# Nanobody edits against a PABC domain-containing protein

The target is a PABC domain-containing protein from Arcella intermedia, possibly a single domain of it.

Target sequence: MIYAGAVPFTKEALLKVPPVERRQMIGEVLYPMVQQINPELAGKITGMILEVDLELLLEVVYNKERRDQMVAEALQVLRDFLSKK

Starting nanobody, numbered sequentially along the chain: QVQLVESGGGSVQAGGSLRLSCAASGKTSSIVALGWFRQAPGKEREGVAALYKHVGVTYYADSVKGRFTVSLDNAKNTVYLQMNSLKPEDTALYYCAASRTFGRNPLSPSSYDYWGQGTQVTVSA

Predicted starting complex, target first:
């Protein structure tokens, strides 16, 4: 079970945290995980992933296969954005 | 959880313009991608235009590129399709769609979770 201070990373507990603080707490956990996959674009990819619904976001936090898949999908969207300038 | 309602369809002569609107309601913060699709009688539903809400990238089918523009008004939770230089071949029922996550193909119907009921566009010669 992942915690930020006394807050367990569950849907129920995180929904009680204000949205700005919740995003920051989850981002601090996700960033190093994403960094291990893609160090150069970790910040951009993490920011994109943080926009998905909390249920999907918790899947990414707790399940490596789901995390790898979403990082790859987010990276492809970012590549598309950059190539269309 | 997410409801999509299209409007702005109608009849127009070839060369004319229409602007479709799609109002999203419900749990709209969960939406990552928005798309426009169309289906003519006897044909498969096809992707027309799409965007990722938070990235600012847009996608267009080759048949509409340069004529159609997809855009989002985040404050109103409304996505638009500006359709210019309309052709009879653009006649179809137009659908708005939304996805909760990043898909493999933003112009594929299989990438989308929520669908509106559609608005008819008819372009006469």
């Amino acid at each position: 079970m992942i915690y930020a201070g006394a807050v367990p990373f569950t849907k129920e507990a995180l929904l009680k945290v204000p949205p700005v603080e919740r995003r920051q707490m989850i981002g601090e956990v996700l960033y190093p995980m994403v960094q291990q996959i893609n160090p150069e674009l970790a910040g951009k990819i993490t920011g994109m992933i943080l926009e998905v619904d909390l249920e999907l976001l918790l899947e990414v936090v707790y399940n490596k296969e789901r995390r790898d898949q979403m990082v790859a999908e987010a990276l492809q969207v970012l590549r598309d954005f950059l190539s269309k300038k | 959880q997410v409801q999509l309602v299209e409007s702005g369809g109608g009849s127009v002569q070839a060369g004319g313009s229409l602007r479709l609107s799609c109002a999203a309601s419900g749990k709209t913060s969960s939406i990552v991608a928005l798309g426009w699709f169309r289906q003519a009688p006897g044909k498969e539903r096809e992707g027309v235009a799409a965007l990722y809400k938070h990235v600012g990238v847009t996608y267009y089918a080759d048949s509409v590129k340069g004529r159609f523009t997809v855009s989002l008004d985040n404050a109103k939770n409304t996505v638009y399709l500006q359709m210019n230089s309309l052709k009879p071949e653009d006649t179809a029922l137009y659908y708005c769609a939304a996805s909760r996550t990043f898909g493999r193909n933003p112009l594929s119907p299989s990438s989308y979770d929520y669908w509106g009921q559609g608005t008819q566009v008819t372009v006469s010669a």

Every structure and outcome here was predicted, and none rests on a binding measurement.

## V57F

V57F, in the nanobody's CDR2, heavily underperformed the starting design in silico. Val57 had rested against Asp80 and Phe81 on a target helix, and with phenylalanine the complex could not be modelled reliably. Both side chains are hydrophobic, so the ring was probably too large for the space. The starting design remained the running best.

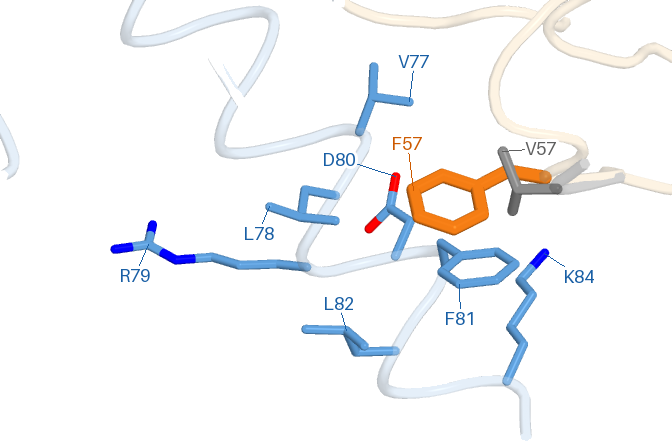
V57F laid onto the earlier pose, with the old side chain in gray, the new one in orange and target residues, including Asp80 and Phe81, in blue. In every panel, a dashed line is a polar contact in that particular model; the discussion ignores those that don't recur across predictions.

## S29K

The CDR1 edit S29K was computed to be neutral and was not kept. Ser29 only grazed the target's Glu51, and lysine did the same, forming no salt bridge despite its complementary charge. Elsewhere, the binder's Val57 picked up a contact with the target's Lys84, to no evident benefit.

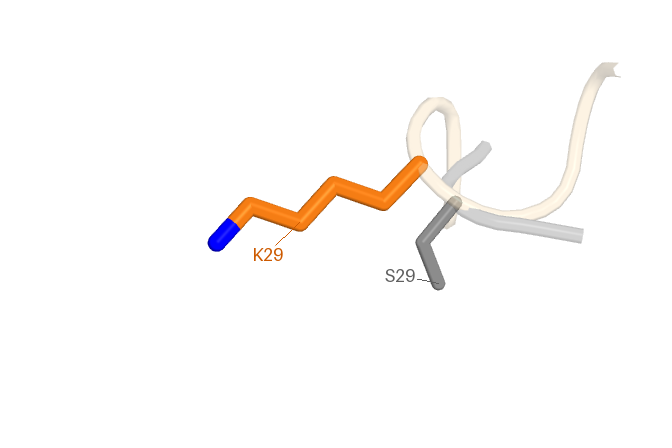
S29K, with no target residue near enough to draw.

## V57N

In silico, the V57N mutant underperformed by a wide margin and was dropped. Valine's packing against the target's Asp80 and Phe81 gave way to an uncertain binding arrangement. Asparagine is close to valine in size but polar. Together with V57F, this suggested that the site needs a side chain both compact and nonpolar.

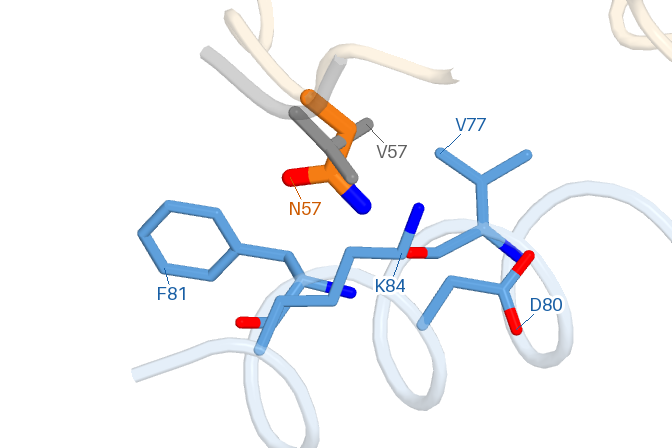
V57N superimposed on the earlier pose, beside the target's Val77, Asp80, Phe81 and Lys84.

## Y52N

Y52N in CDR2 performed on a par with the running best in silico and was not adopted. Asparagine lay against the target's Val77, as Tyr52 had, while the binder's Phe102 added contacts with the target's Ile49 and Met70. The aromatic ring at position 52 therefore appeared dispensable.

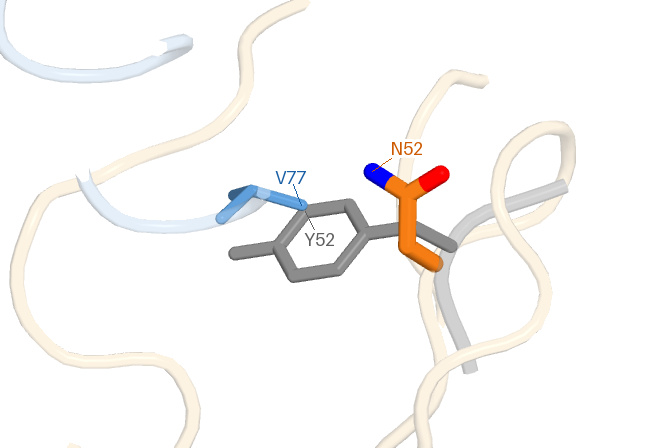
Y52N next to the target's Val77.

## F102N

Computed to be strongly unfavorable, the CDR3 edit F102N was discarded. Phe102 had packed against the target's Met48, Glu73, Ala74 and Val77, a largely nonpolar helical surface. The mutant had no dependable placement on the target, presumably because a small amide cannot cover that surface as a ring does.

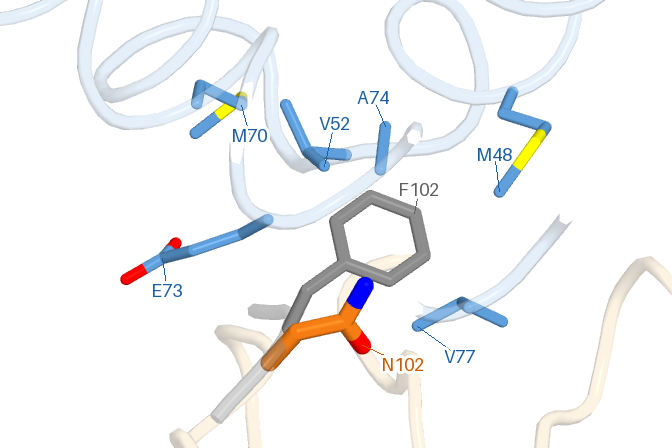
F102N laid onto the earlier pose, among target residues including Met48, Glu73, Ala74 and Val77.

## T101I

The T101I mutant, also in CDR3, greatly underperformed in silico and was set aside. Thr101 had only brushed the target's Leu56, Met70 and Glu73, yet isoleucine left the complex poorly defined. Such light contacts do not explain the loss, although threonine's smaller size or its hydroxyl may matter to the loop.

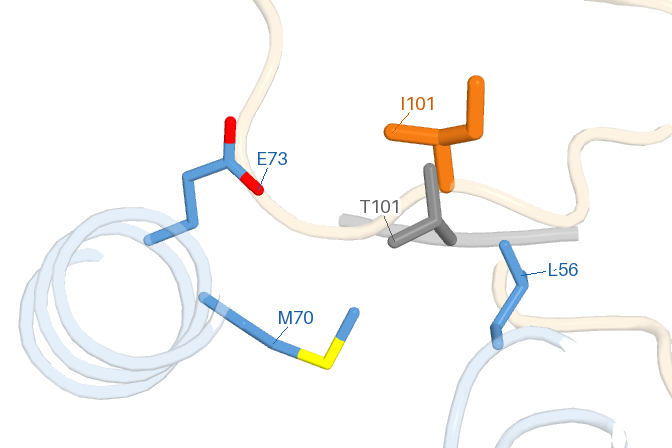
T101I overlaid on the earlier pose, near the target's Leu56, Met70 and Glu73.

## H54R and F102L

Together, H54R in CDR2 and F102L in CDR3 were computed to be highly unfavorable, and neither was kept. His54 had leaned on the target's Glu51, and Phe102 on the patch around Met48. No credible complex emerged for the mutant. Arginine could in principle pair with glutamate, and leucine retains hydrophobicity, but each replaces a flat ring. Either edit, or both, could have caused the loss.

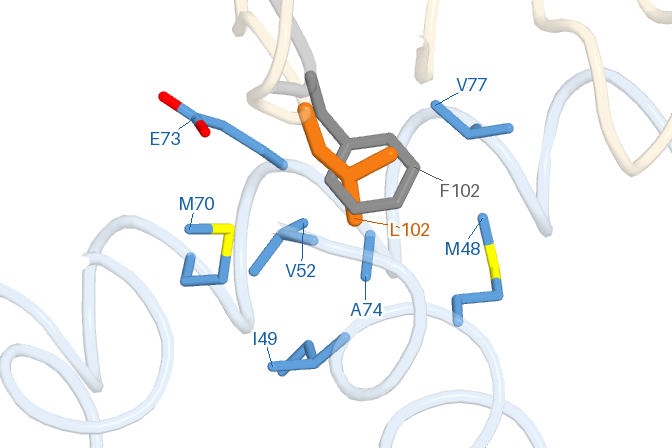
F102L with surrounding target residues, including Met48, Glu73, Ala74 and Val77.

## S30H and F102L

Pairing the CDR1 edit S30H with F102L also gave a mutant that badly underperformed in silico, so the starting design stayed the running best. Ser30 had sat against the target's Asp53 and Phe102 against the nonpolar patch, but the mutant's position on the target was unresolved. Leucine at 102 was common to both double mutants and so a reasonable suspect, though it was never tested alone.

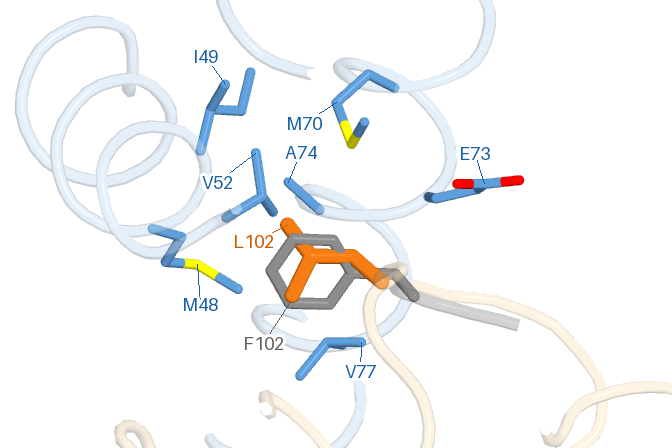
F102L in this double mutant, near target residues including Met48, Val52 and Val77.

## V32I and H54Y

With V32I in CDR1 and H54Y in CDR2, the mutant outperformed the starting design in silico by a large margin and became the running best. Val32 had packed on Val52 in a target loop, and the longer isoleucine reached Glu51 as well. Tyr54 lay against Glu51, as histidine had. Elsewhere, the binder's Val57 gained a contact with the target's Lys84, while Phe102 lost its contact with the target's Val77.

Both edits enlarge a side chain while keeping its general shape, which may have filled the space around Glu51 and Val52 more snugly. Their separate contributions are unknown.

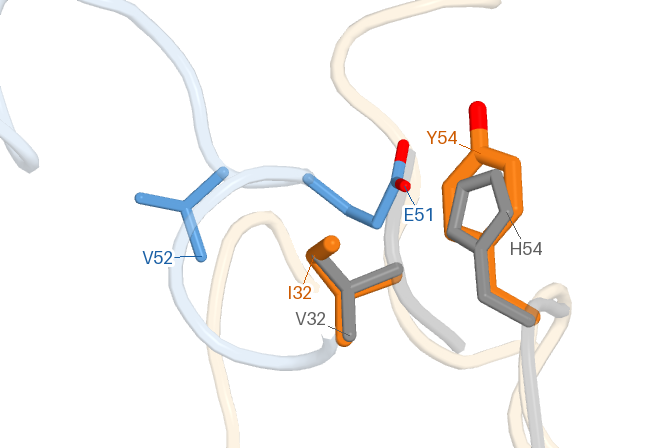
V32I and H54Y beside the target's Glu51 and Val52.

## T58W

T58W in CDR2 was computed to be very unfavorable relative to the new running best and was not carried forward. Thr58 had formed a backbone hydrogen bond to the target's Lys84, and the mutant could not be placed with confidence. A backbone bond does not need a particular side chain, so the bulky indole may have acted indirectly, by disturbing the local shape of the binder.

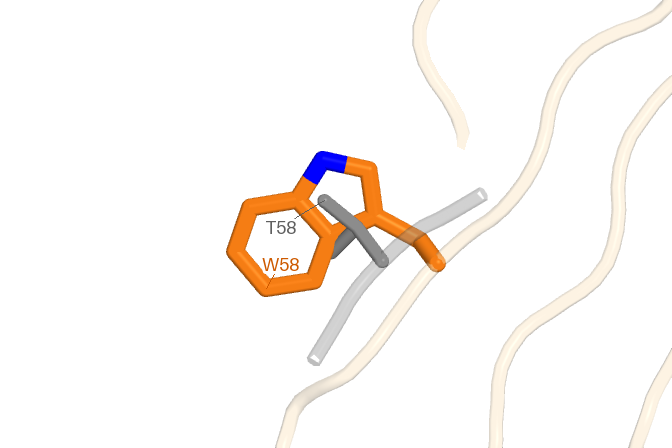
T58W, with no target residue close enough to show.

## T58N

The T58N mutant matched the running best in silico and was not retained. The backbone hydrogen bond to the target's Lys84 disappeared, leaving Asn58 in faint contact with Lys85. That bond thus seemed to contribute little, which made bulk the likelier problem with tryptophan.

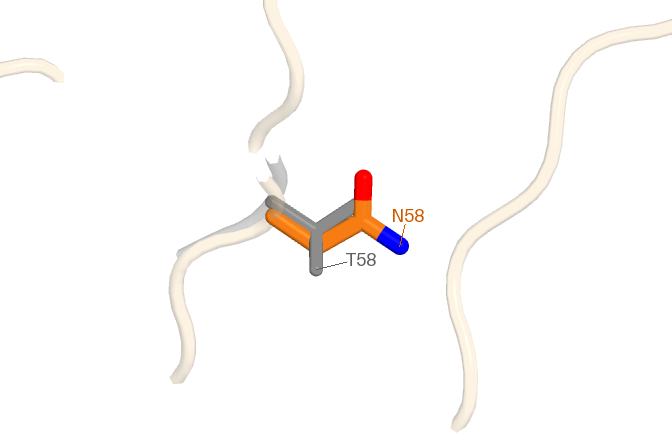
T58N, without any target residue in drawing range.

## V55S

A large underperformance in silico ruled out the CDR2 edit V55S. Val55 had nestled among the target's Met48, Val77 and Phe81, and with serine there was no convincing model of the complex. All three partners are hydrophobic, so a smaller, polar side chain would probably leave a gap and put a hydroxyl in greasy surroundings.

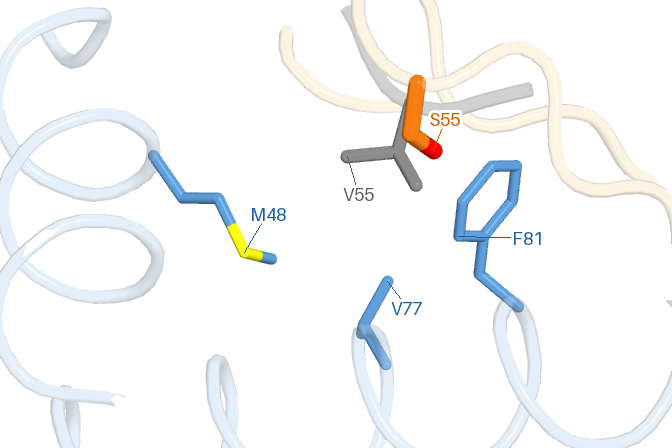
V55S laid onto the earlier pose, with the target's Met48, Val77 and Phe81.

## S30D

S30D was computed to be sharply unfavorable and was discarded. In the running best, Ser30 made only glancing contact with the target's Asp53, and with aspartate the binding arrangement became uncertain. Repulsion between neighboring carboxylates is a plausible cause. The new charge might also have competed for the binder's Lys27, the salt-bridge partner of Asp53.

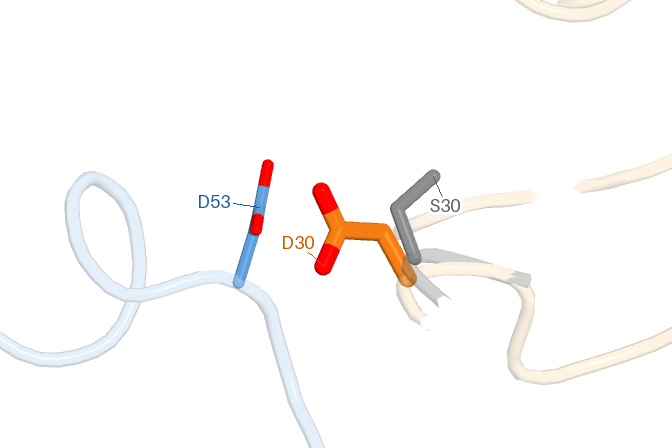
S30D superimposed on the earlier pose, next to the target's Asp53.

## F102Y

In silico, F102Y clearly outperformed the running best and took its place. Phe102 had been packing against the target's Met48, Val52, Glu73 and Ala74. Tyrosine kept these contacts, regained Val77 and formed a hydrogen bond to the backbone of Met48. The gain probably came from preserving the ring's coverage of the nonpolar patch while adding a hydroxyl where a backbone partner was within reach.

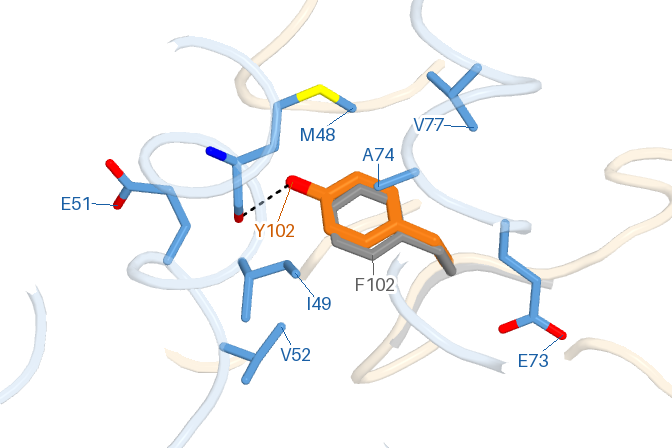
F102Y among target residues including Met48, Val52, Glu73, Ala74 and Val77.

## R100S and G103L

The CDR3 edits R100S and G103L were jointly computed to be strongly unfavorable, and both were dropped. Arg100 had skimmed the target's Val52 and Leu56, and Gly103 had skimmed Glu73. The mutant yielded no trustworthy complex. Those slight contacts explain little, but losing a long charged side chain or a flexible glycine could have reshaped the loop that presents Tyr102. The two effects could not be separated.

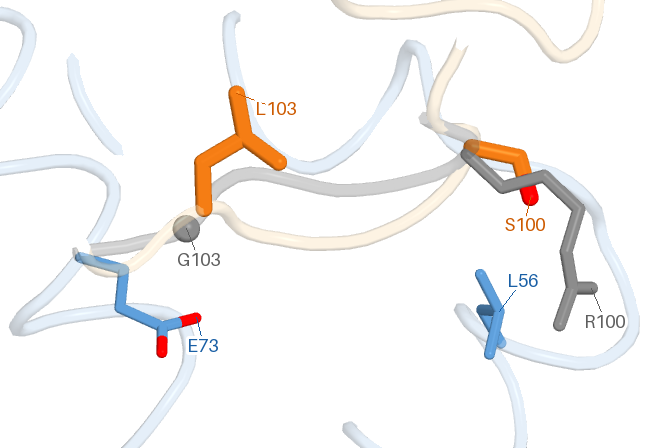
R100S and G103L overlaid on the earlier pose, near the target's Leu56 and Glu73.

## S30R

The S30R mutant substantially underperformed in silico and was not kept. Arginine packed against the target's Asp53, which serine had merely grazed, but it formed no salt bridge, and the existing one from the binder's Lys27 was lost. A long cation may have crowded Lys27 away from its partner. With aspartate also unfavorable, neither charge seemed to suit position 30.

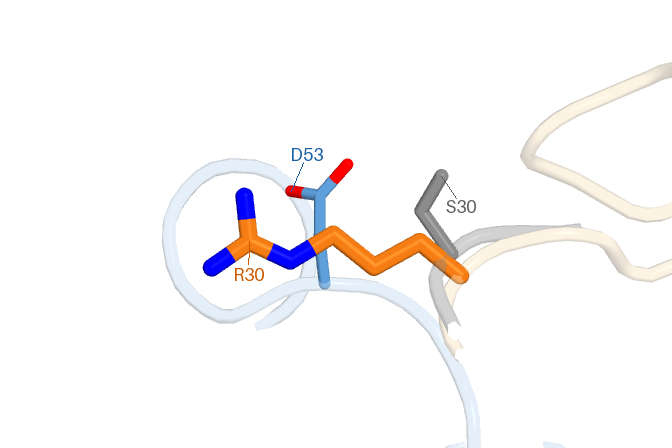
S30R beside the target's Asp53.

## G56D

G56D in CDR2 was computed to be plainly favorable, and the mutant became the running best. Gly56 had made no consistent contact with the target, whereas aspartate packed against Phe81, which the binder's Val55 and Val57 also touched. The added contact may account for the gain, or the side chain may have steadied the loop. No salt bridge appeared, so the role of the charge was unclear.

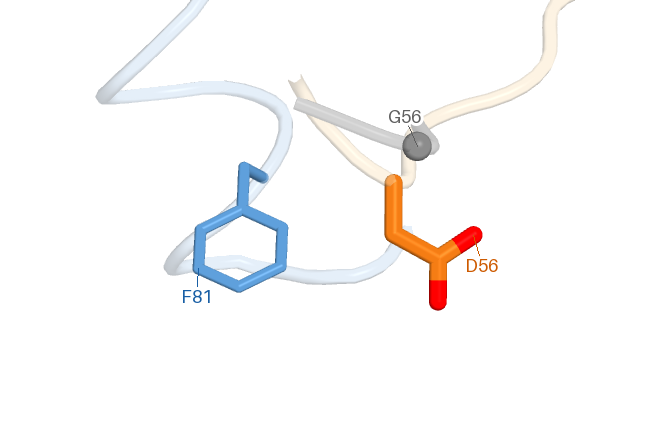
G56D next to the target's Phe81.

## S30Q and V57I

Combining S30Q with V57I made no appreciable difference in silico, and neither edit was adopted. Gln30 packed on the target's Asp53 more fully than serine had, and the binder's Lys27 again lost its salt bridge. Ile57 preserved valine's contacts with the target's Asp80 and Phe81, consistent with a preference for compact aliphatic residues.

The two edits could have offset each other. Still, the salt bridge was lost here without a net penalty, so its loss may not fully explain the S30R result.

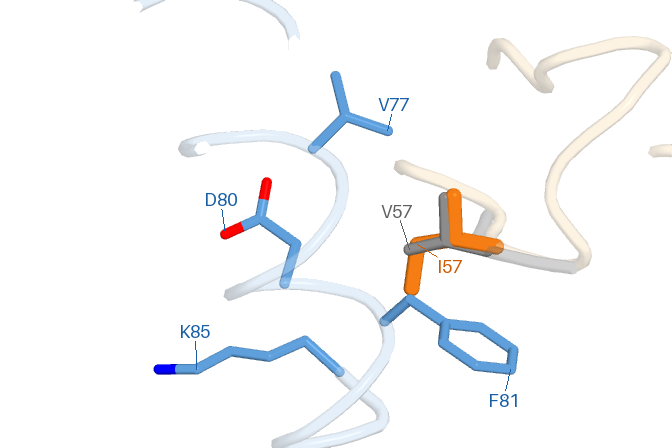
V57I near the target's Val77, Asp80, Phe81 and Lys85.

## N105S

The CDR3 edit N105S was computed to be neutral, leaving the running best unchanged. Neither asparagine nor serine made lasting contact with the target, so exchanging one small polar residue for another probably had little to alter.

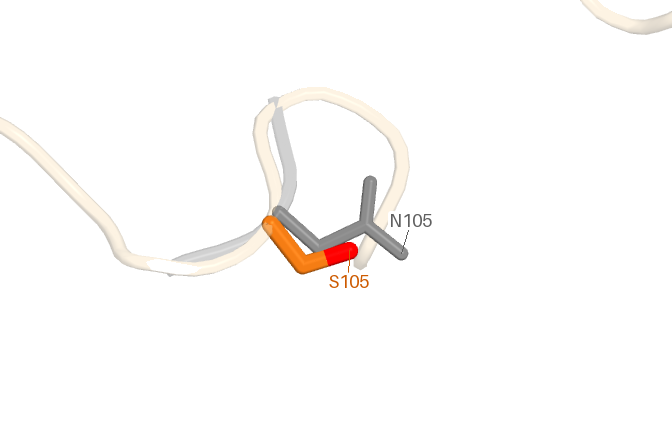
N105S, with no target residue near enough to appear.

## The resulting design

The overall best design carried V32I, H54Y, F102Y and G56D. It far outperformed the starting nanobody in silico, and its interface was predicted with confidence.

Final sequence: QVQLVESGGGSVQAGGSLRLSCAASGKTSSIIALGWFRQAPGKEREGVAALYKYVDVTYYADSVKGRFTVSLDNAKNTVYLQMNSLKPEDTALYYCAASRTYGRNPLSPSSYDYWGQGTQVTVSA

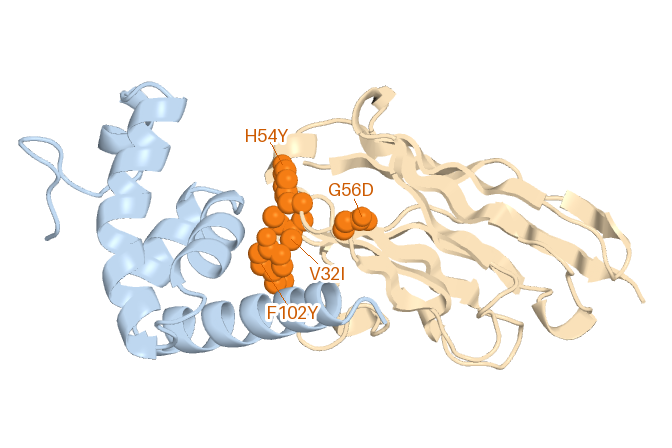
The whole final complex, with the target in pale blue, the binder in pale orange and the side chains that differ from the start as orange spheres.

## What this target wants from a binder

The predictions favored close coverage of the target's nonpolar helical surface around Met48, Val77 and Phe81. Binder position 102 did best with tyrosine, which packed on Met48, Val52 and Glu73 in the final model and hydrogen-bonded to the Met48 backbone. Positions 55 and 57 suited compact hydrophobic side chains such as valine, and aspartate at 56 added contact with Phe81. Nearby, the binder's Tyr59 hydrogen-bonded to the target's Asp80 and was never varied, while position 52 accepted either tyrosine or asparagine.

Around the target's Glu51, Val52 and Asp53, the predictions favored Ile32 and Tyr54 as a pair. Lys27 supplied a salt bridge to Asp53, and a small, uncharged serine at 30 left it intact.

The models argued against asparagine at 57 or 102, serine at 55, phenylalanine at 57, tryptophan at 58 and either charge at 30. They also disfavored T101I and the combination of R100S and G103L, so residues flanking Tyr102 deserve caution even though they made little contact with the target.